Biochemist: The target is a MerR family transcriptional regulator from Bacillota: MTAQYSIGEFAKLTGLSTYTLRYYEKEKLITPARDNHERRFYTEHDIKWVGFLLYLKGTGMSMNEIKQYVKLRAQGDETIPARRELLNQVQARCVAQIEEMKMKM

The starting nanobody is: QLQLQESGPGLVKPSETLSLTCTVSGGSVIRVLIFWGWIRQPPGKGLEWIGHILSGIATSYEPSLENRVTISVDTSKNQFSLKLSSVTAADTAVYYCARTNFMDSIDHRGQGTLVTVSS

Predicted structure:
Amino acid sequence: MTAQYSIGEFAKLTGLSTYTLRYYEKEKLITPARDNHERRFYTEHDIKWVGFLLYLKGTGMSMNEIKQYVKLRAQGDETIPARRELLNQVQARCVAQIEEMKMKM
Amino acid sequence: QLQLQESGPGLVKPSETLSLTCTVSGGSVIRVLIFWGWIRQPPGKGLEWIGHILSGIATSYEPSLENRVTISVDTSKNQFSLKLSSVTAADTAVYYCARTNFMDSIDHRGQGTLVTVSS
Repeated sequence: MTAQYSIGEFAKLTGLSTYTLRYYEKEKLITPARDNHERRFYTEHDIKWVGFLLYLKGTGMSMNEIKQYVKLRAQGDETIPARRELLNQVQARCVAQIEEMKMKM
Repeated sequence: QLQLQESGPGLVKPSETLSLTCTVSGGSVIRVLIFWGWIRQPPGKGLEWIGHILSGIATSYEPSLENRVTISVDTSKNQFSLKLSSVTAADTAVYYCARTNFMDSIDHRGQGTLVTVSS
């Protein structure tokens, strides 16, 4: 049996607020299962998935870009080129921002 | 720099409890989304995952070992530990403590310590 976590336990394990977790669910970034009483539960797979989402956020992706990436990934390996292009766009934006900061110094 | 170091007895009698400690330096053992785990390599065999503790709270164990294994954290000493009860000769192995990430990749590992189960 895989361990099952409530939203409060999951928040503690991930370092996210329950507000953020509900927002991620609303935006279809996570899809927790429901038990026989319609209560959310999360598993270790969901922990690793949130770790991945936070990794993407740390690369400089906006929330809309993260949603786009997640949507593409759900469609399978055929979208790998599109996902790579999205990451290239984020990288180019970060480089441009660094160059702008250098000009203001 | 993050470093992991195993410690504990190298010889354990059959039916007793194997007890190992991993001392973590250069980082905190209770960081969220960090998996602290134990793996082992029996003589002549591949690596076997024993279990891990996530975020200092949530444990997960190899199903075949689940009834005999406990992984815990001592935040005051920045350590995590392994207890494996009711050992037999089959538990003789080199034991490693390790940190893994959400992608199931080991990013840090101790040097390993041989534990022999013998009368």

Structural biologist: Every structure and binding effect we discuss is a computer prediction, not a measurement.

Biochemist: With residues numbered sequentially along each chain, the first trial changes the nanobody's valine 32 to tryptophan, in CDR1. What happens?

Structural biologist: It is predicted to weaken binding. Neither version can be placed reliably on the target, so contacts cannot explain why. The starting design remains the template, the best design so far, on which each trial builds.

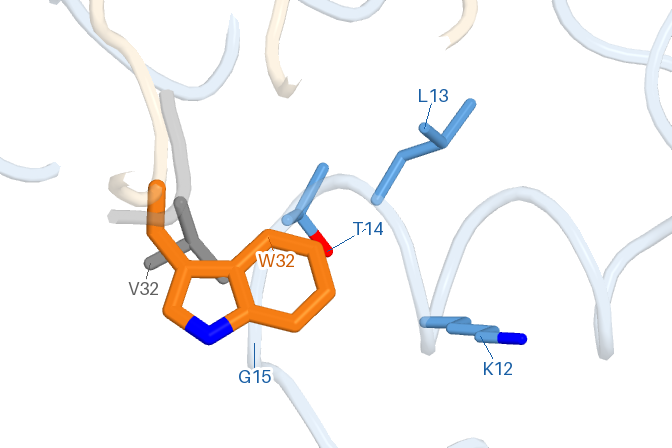
Valine 32 to tryptophan near target Leu13, Thr14 and Gly15, with the old side chain gray, the new one orange and target residues blue. In every panel, a dashed line is a polar contact in that particular model; the text goes by what most predictions agree on, which may be fewer bonds.

Biochemist: And valine 32 to asparagine?

Structural biologist: The predicted effect is neutral. Asn32 is modelled against target Thr14 and Gly15, but there is no dependable placement of the valine to compare it with. The template keeps Val32.

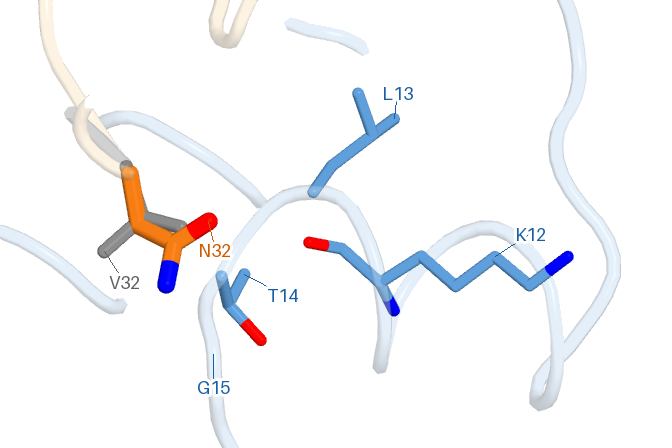
Valine 32 to asparagine, beside target Thr14 and Gly15.

Biochemist: What about phenylalanine 35 to isoleucine, also in CDR1?

Structural biologist: The predicted effect is negative, so Phe35 stays. An aromatic ring gives way to a smaller, branched side chain, but with both complexes uncertain, I cannot point to a lost contact.

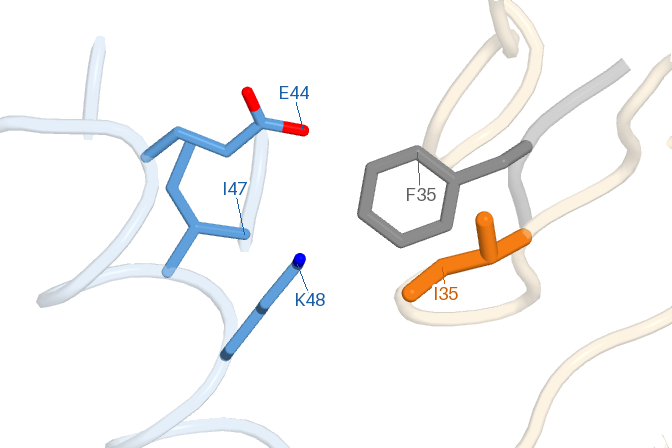
Phenylalanine 35 to isoleucine, with target Glu44, Ile47 and Lys48.

Biochemist: In CDR2, how does alanine 58 to serine fare?

Structural biologist: Predicted binding is about the same. Serine adds just a hydroxyl, and neither design settles into a trustworthy arrangement that would show what it touches. Ala58 is retained.

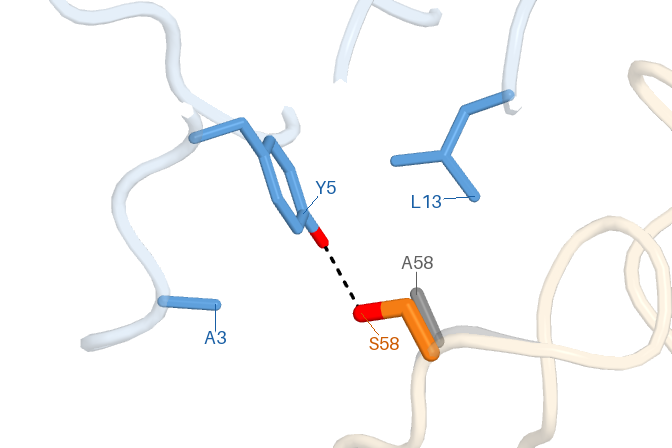
Alanine 58 to serine, near target Ala3, Tyr5 and Leu13.

Biochemist: The next trial pairs two CDR2 mutations, serine 55 to asparagine and isoleucine 57 to phenylalanine. What is the result?

Structural biologist: Together they are predicted to strengthen binding greatly, and this becomes the template. Where the placement was uncertain, Asn55 now hydrogen-bonds to the backbone of target Lys12, while Phe57 rests against target Tyr5, Glu9 and Leu13. An amide suits an exposed backbone group, and a broad ring can cover nonpolar surface along that helix. Either could help, and the trial does not separate them.

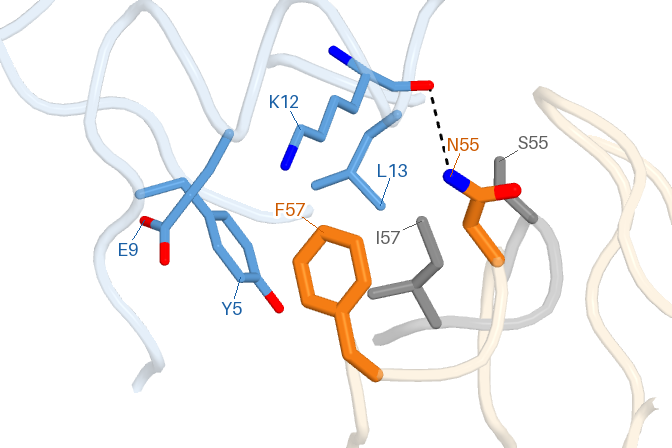
Serine 55 to asparagine and isoleucine 57 to phenylalanine, with target Tyr5, Glu9, Lys12 and Leu13.

Biochemist: From there, what does phenylalanine 57 to arginine do?

Structural biologist: The predicted effect is strongly negative. Arg57 still touches target Leu13, but gives up Tyr5 and Glu9 and brings a positive charge close to target Lys12. The nanobody's Val32 also loses contact with Leu13. Repulsion and poorer packing probably both contribute, and Phe57 stays.

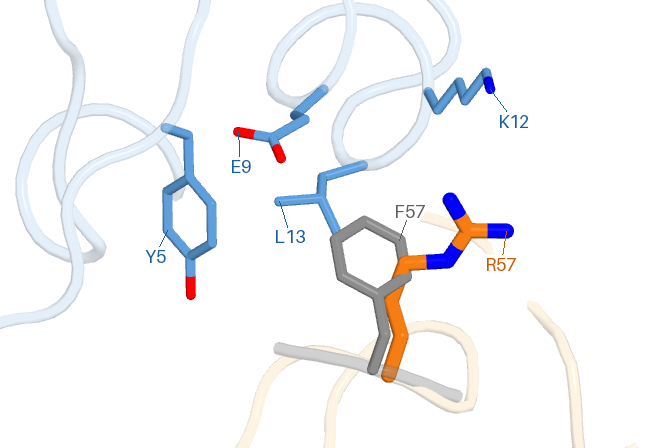
Phenylalanine 57 to arginine, among target Tyr5, Glu9, Lys12 and Leu13.

Biochemist: And aspartate 104 to glutamate, in CDR3?

Structural biologist: That is predicted to weaken binding. Asp104 forms a salt bridge with target Lys48, and Glu104 keeps it while also lying against the lysine, so the contacts do not explain the loss. Perhaps the longer, more flexible side chain costs more to hold in place. The template keeps aspartate.

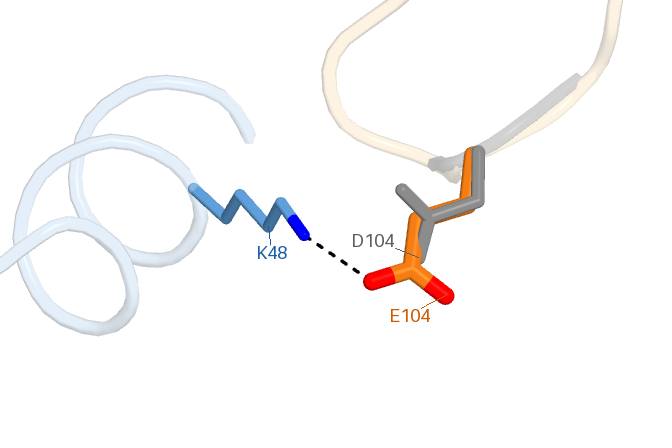
Aspartate 104 to glutamate, beside target Lys48.

Biochemist: What comes of leucine 54 to isoleucine, in CDR2?

Structural biologist: The predicted effect is positive, and Ile54 joins the template. Both isomers contact the target's hydrophobic Leu13 and Ile47, but the nanobody's Phe57 now also reaches target Lys12. Branching closer to the backbone may adjust how the loop sits.

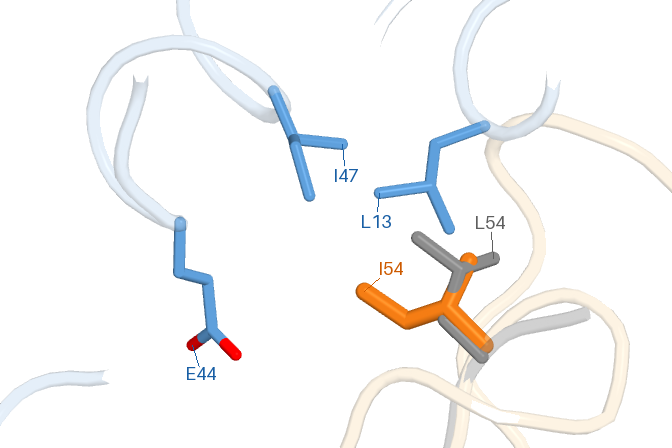
Leucine 54 to isoleucine, with target Leu13, Glu44 and Ile47.

Biochemist: Suppose valine 32 to asparagine is combined with phenylalanine 57 to arginine?

Structural biologist: The pair is predicted to weaken binding sharply. Val32 touches target Leu13, Thr14 and Gly15, whereas Asn32 misses Leu13. Arg57 keeps Leu13 but replaces the ring's packing against target Lys12 with a like charge nearby. A new contact between the nanobody's Ile54 and target Glu44 does not compensate. The earlier single mutations make arginine the likelier cause, although their templates differ. Neither mutation is kept.

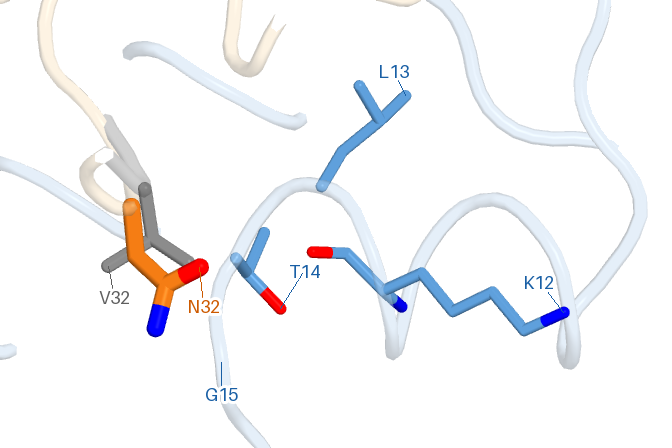
Valine 32 to asparagine, near target Lys12, Leu13, Thr14 and Gly15.

Biochemist: How about histidine 52 to glutamate in CDR2, together with phenylalanine 102 to tyrosine in CDR3?

Structural biologist: The predicted effect is large and negative, so the template stands. There, His52 lies against target Glu44 and hydrogen-bonds to it, while Phe102 covers target Lys48, Gly51, Phe52 and Tyr55. The variant has no reliable placement. Glutamate might repel Glu44, and tyrosine's hydroxyl might be awkward to bury, but I cannot assign the loss to either alone.

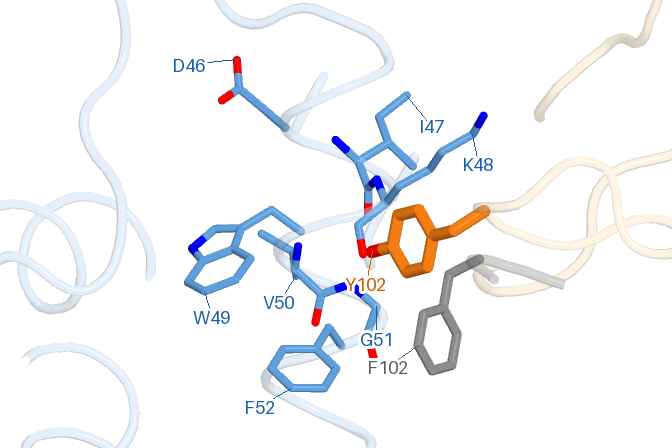
Phenylalanine 102 to tyrosine, with the variant laid onto the earlier design's pose near target Lys48, Gly51 and Phe52.

Biochemist: Back in CDR1, what does valine 32 to proline give?

Structural biologist: It is predicted to strengthen binding, and Pro32 is carried forward. Proline stays against target Thr14 and Gly15 while dropping valine's contact with Leu13, so extra contact is not the explanation. Its compact ring restricts the backbone and may hold the loop in a suitable shape, which tryptophan and asparagine would not enforce.

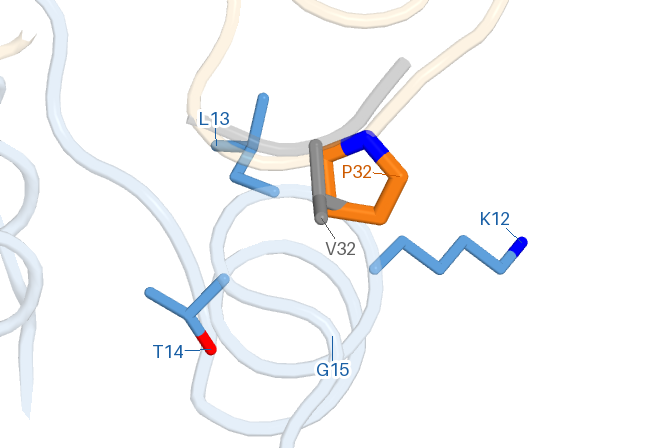
Valine 32 to proline, beside target Leu13, Thr14 and Gly15.

Biochemist: And alanine 58 to tryptophan, in CDR2?

Structural biologist: That mutation is predicted to weaken binding greatly. The methyl group of Ala58 nestles against target Tyr5 and Leu13, and with tryptophan the complex becomes uncertain. I infer that there is too little room for so large a ring system. Alanine remains.

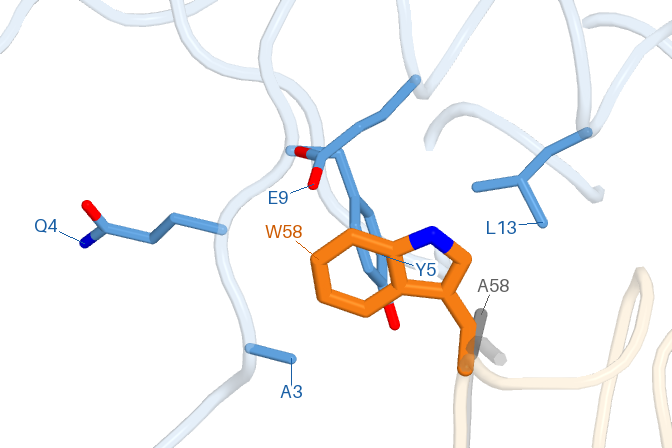
Alanine 58 to tryptophan, with the variant laid onto the earlier design's pose near target Tyr5, Glu9 and Leu13.

Biochemist: What happens with phenylalanine 102 to tryptophan, in CDR3?

Structural biologist: Binding is predicted to be essentially unchanged. Trp102 meets the same helical patch of the target as phenylalanine: Lys48, Gly51, Phe52 and Tyr55. Since glycine has no side chain, it plausibly leaves a shallow hollow where either flat ring can lie. The template keeps Phe102.

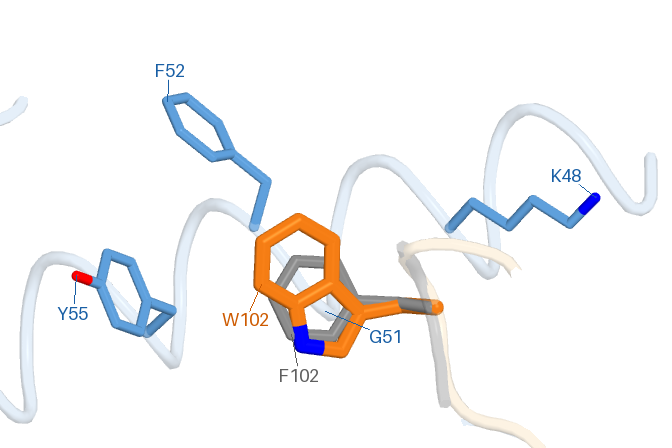
Phenylalanine 102 to tryptophan, with target Lys48, Gly51, Phe52 and Tyr55.

Biochemist: The next trial changes phenylalanine 35 to aspartate, in CDR1. How does it compare?

Structural biologist: Its predicted effect is strongly negative. Phe35 leans on target Glu44 and Lys48, whereas Asp35 sets a negative charge near Glu44. Other contacts go too: nanobody Leu33 with target Ile47, nanobody Phe57 with target Tyr5, and nanobody Phe102 with target Lys48. Repulsion may unsettle the wider interface, but uncharged isoleucine is also unfavorable here, so the ring itself probably matters. Phe35 stays.

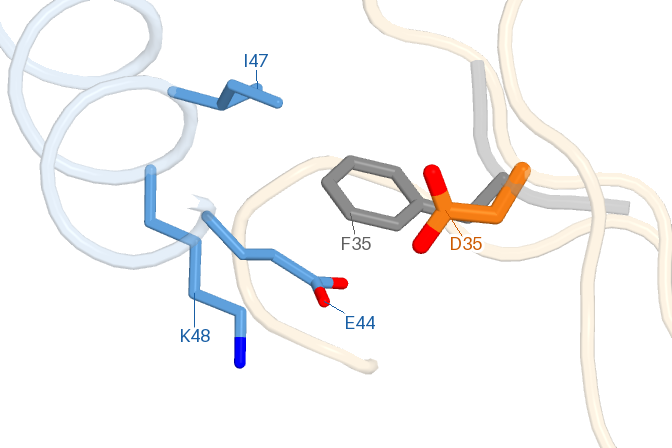
Phenylalanine 35 to aspartate, near target Glu44, Ile47 and Lys48.

Biochemist: What about phenylalanine 102 to leucine?

Structural biologist: It is predicted to weaken binding and is not kept. Leu102 retains target Lys48 and Gly51 but no longer reaches target Phe52 and Tyr55, and the nanobody's Leu33 loses target Ile47. Being hydrophobic seems insufficient without the reach of an aromatic ring.

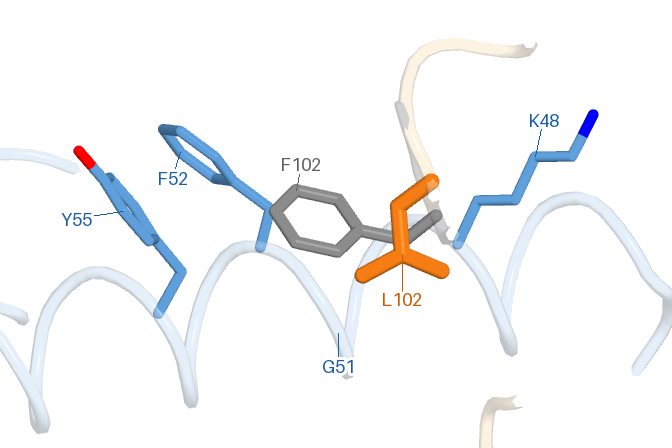
Phenylalanine 102 to leucine, with target Lys48, Gly51, Phe52 and Tyr55.

Biochemist: And alanine 58 to leucine?

Structural biologist: The predicted effect is severely negative, leaving the template as it is. Alanine's fit against target Tyr5 and Leu13 gives way to a complex that cannot be modelled with confidence. With serine neutral in the starting design, and both leucine and tryptophan costly, a size limit is the simplest reading.

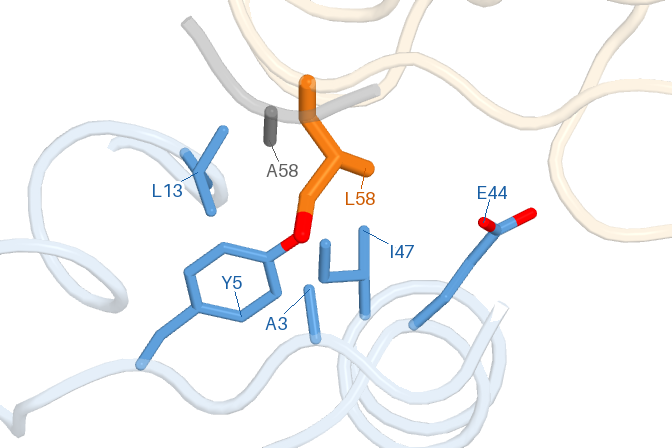
Alanine 58 to leucine, near target Tyr5, Leu13, Glu44 and Ile47.

Biochemist: How does phenylalanine 102 to arginine fare?

Structural biologist: It is predicted to weaken binding by a wide margin, so Phe102 remains. The ring spanning target Lys48, Gly51, Phe52 and Tyr55 is gone, and the nanobody's position becomes unclear. A flexible, positively charged side chain probably suits this largely nonpolar patch poorly, especially beside a lysine.

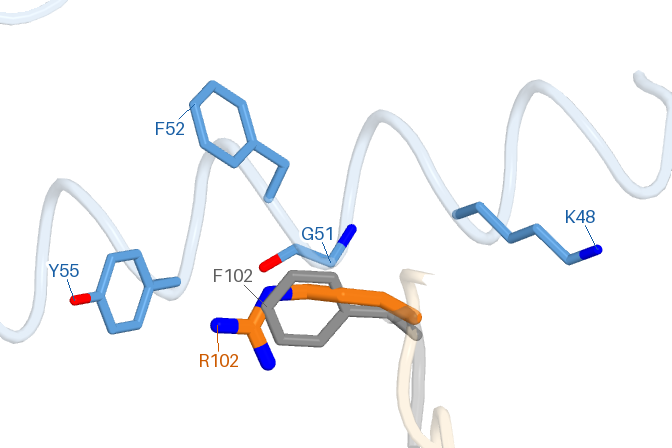
Phenylalanine 102 to arginine, among target Lys48, Gly51, Phe52 and Tyr55.

Biochemist: What does isoleucine 54 to valine do, in CDR2?

Structural biologist: The predicted effect is neutral. In this template Ile54 contacts target Leu13, and valine does the same. Both branch next to the backbone, unlike leucine, so that shape may matter more than length. Ile54 is retained.

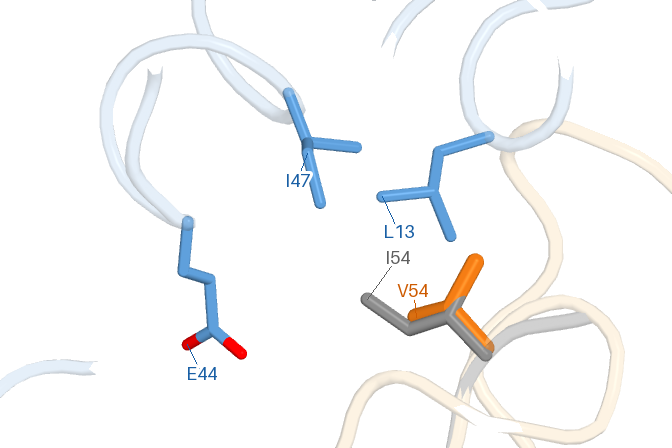
Isoleucine 54 to valine, with target Leu13, Glu44 and Ile47.

Biochemist: Which design ranks best overall?

Structural biologist: The one carrying valine 32 to proline, leucine 54 to isoleucine, serine 55 to asparagine and isoleucine 57 to phenylalanine. It is predicted to bind far more strongly than the start, with a confidently modelled interface.

Its sequence is: QLQLQESGPGLVKPSETLSLTCTVSGGSVIRPLIFWGWIRQPPGKGLEWIGHIINGFATSYEPSLENRVTISVDTSKNQFSLKLSSVTAADTAVYYCARTNFMDSIDHRGQGTLVTVSS

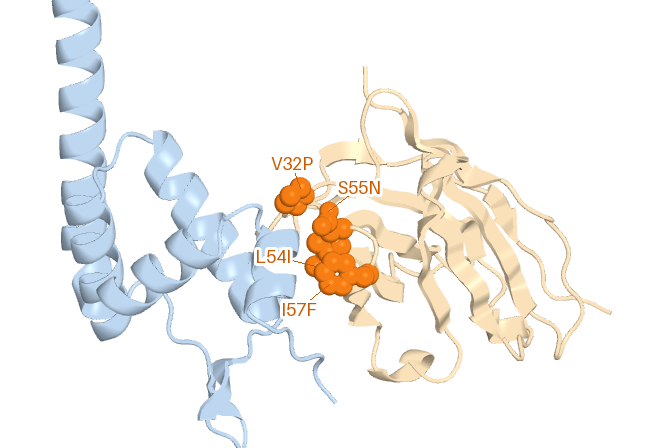
The whole final complex, with the target pale blue, the nanobody pale orange and the side chains that differ from the start as orange spheres.

Biochemist: So what does this target want from a binder?

Structural biologist: The predictions favor covering two neighboring, mostly helical surfaces. For the target's stretch from Tyr5 to Gly15, they favor a compact, rigid proline at nanobody position 32, a beta-branched hydrophobic residue at 54, a small one at 58, and aromatic Phe57 paired with hydrogen-bonding Asn55. The nanobody's Leu33, which no trial varies, links the surfaces through a backbone-to-backbone hydrogen bond with target Leu13 and contacts with target Thr14, Ile47 and Gly51.

For the target's stretch from Glu44 to Tyr55, they favor a phenylalanine ring at nanobody position 35, phenylalanine or tryptophan at 102, and the short, acidic Asp104 opposite target Lys48. The nanobody's His52 supplies a hydrogen bond to target Glu44, though no trial isolates its value.

They argue against bulk at 58, tryptophan at 32, a longer acid at 104, and removing the rings at 35, 57 or 102, particularly when the replacement carries the same charge as the nearby target residue, whether Glu44, Lys12 or Lys48.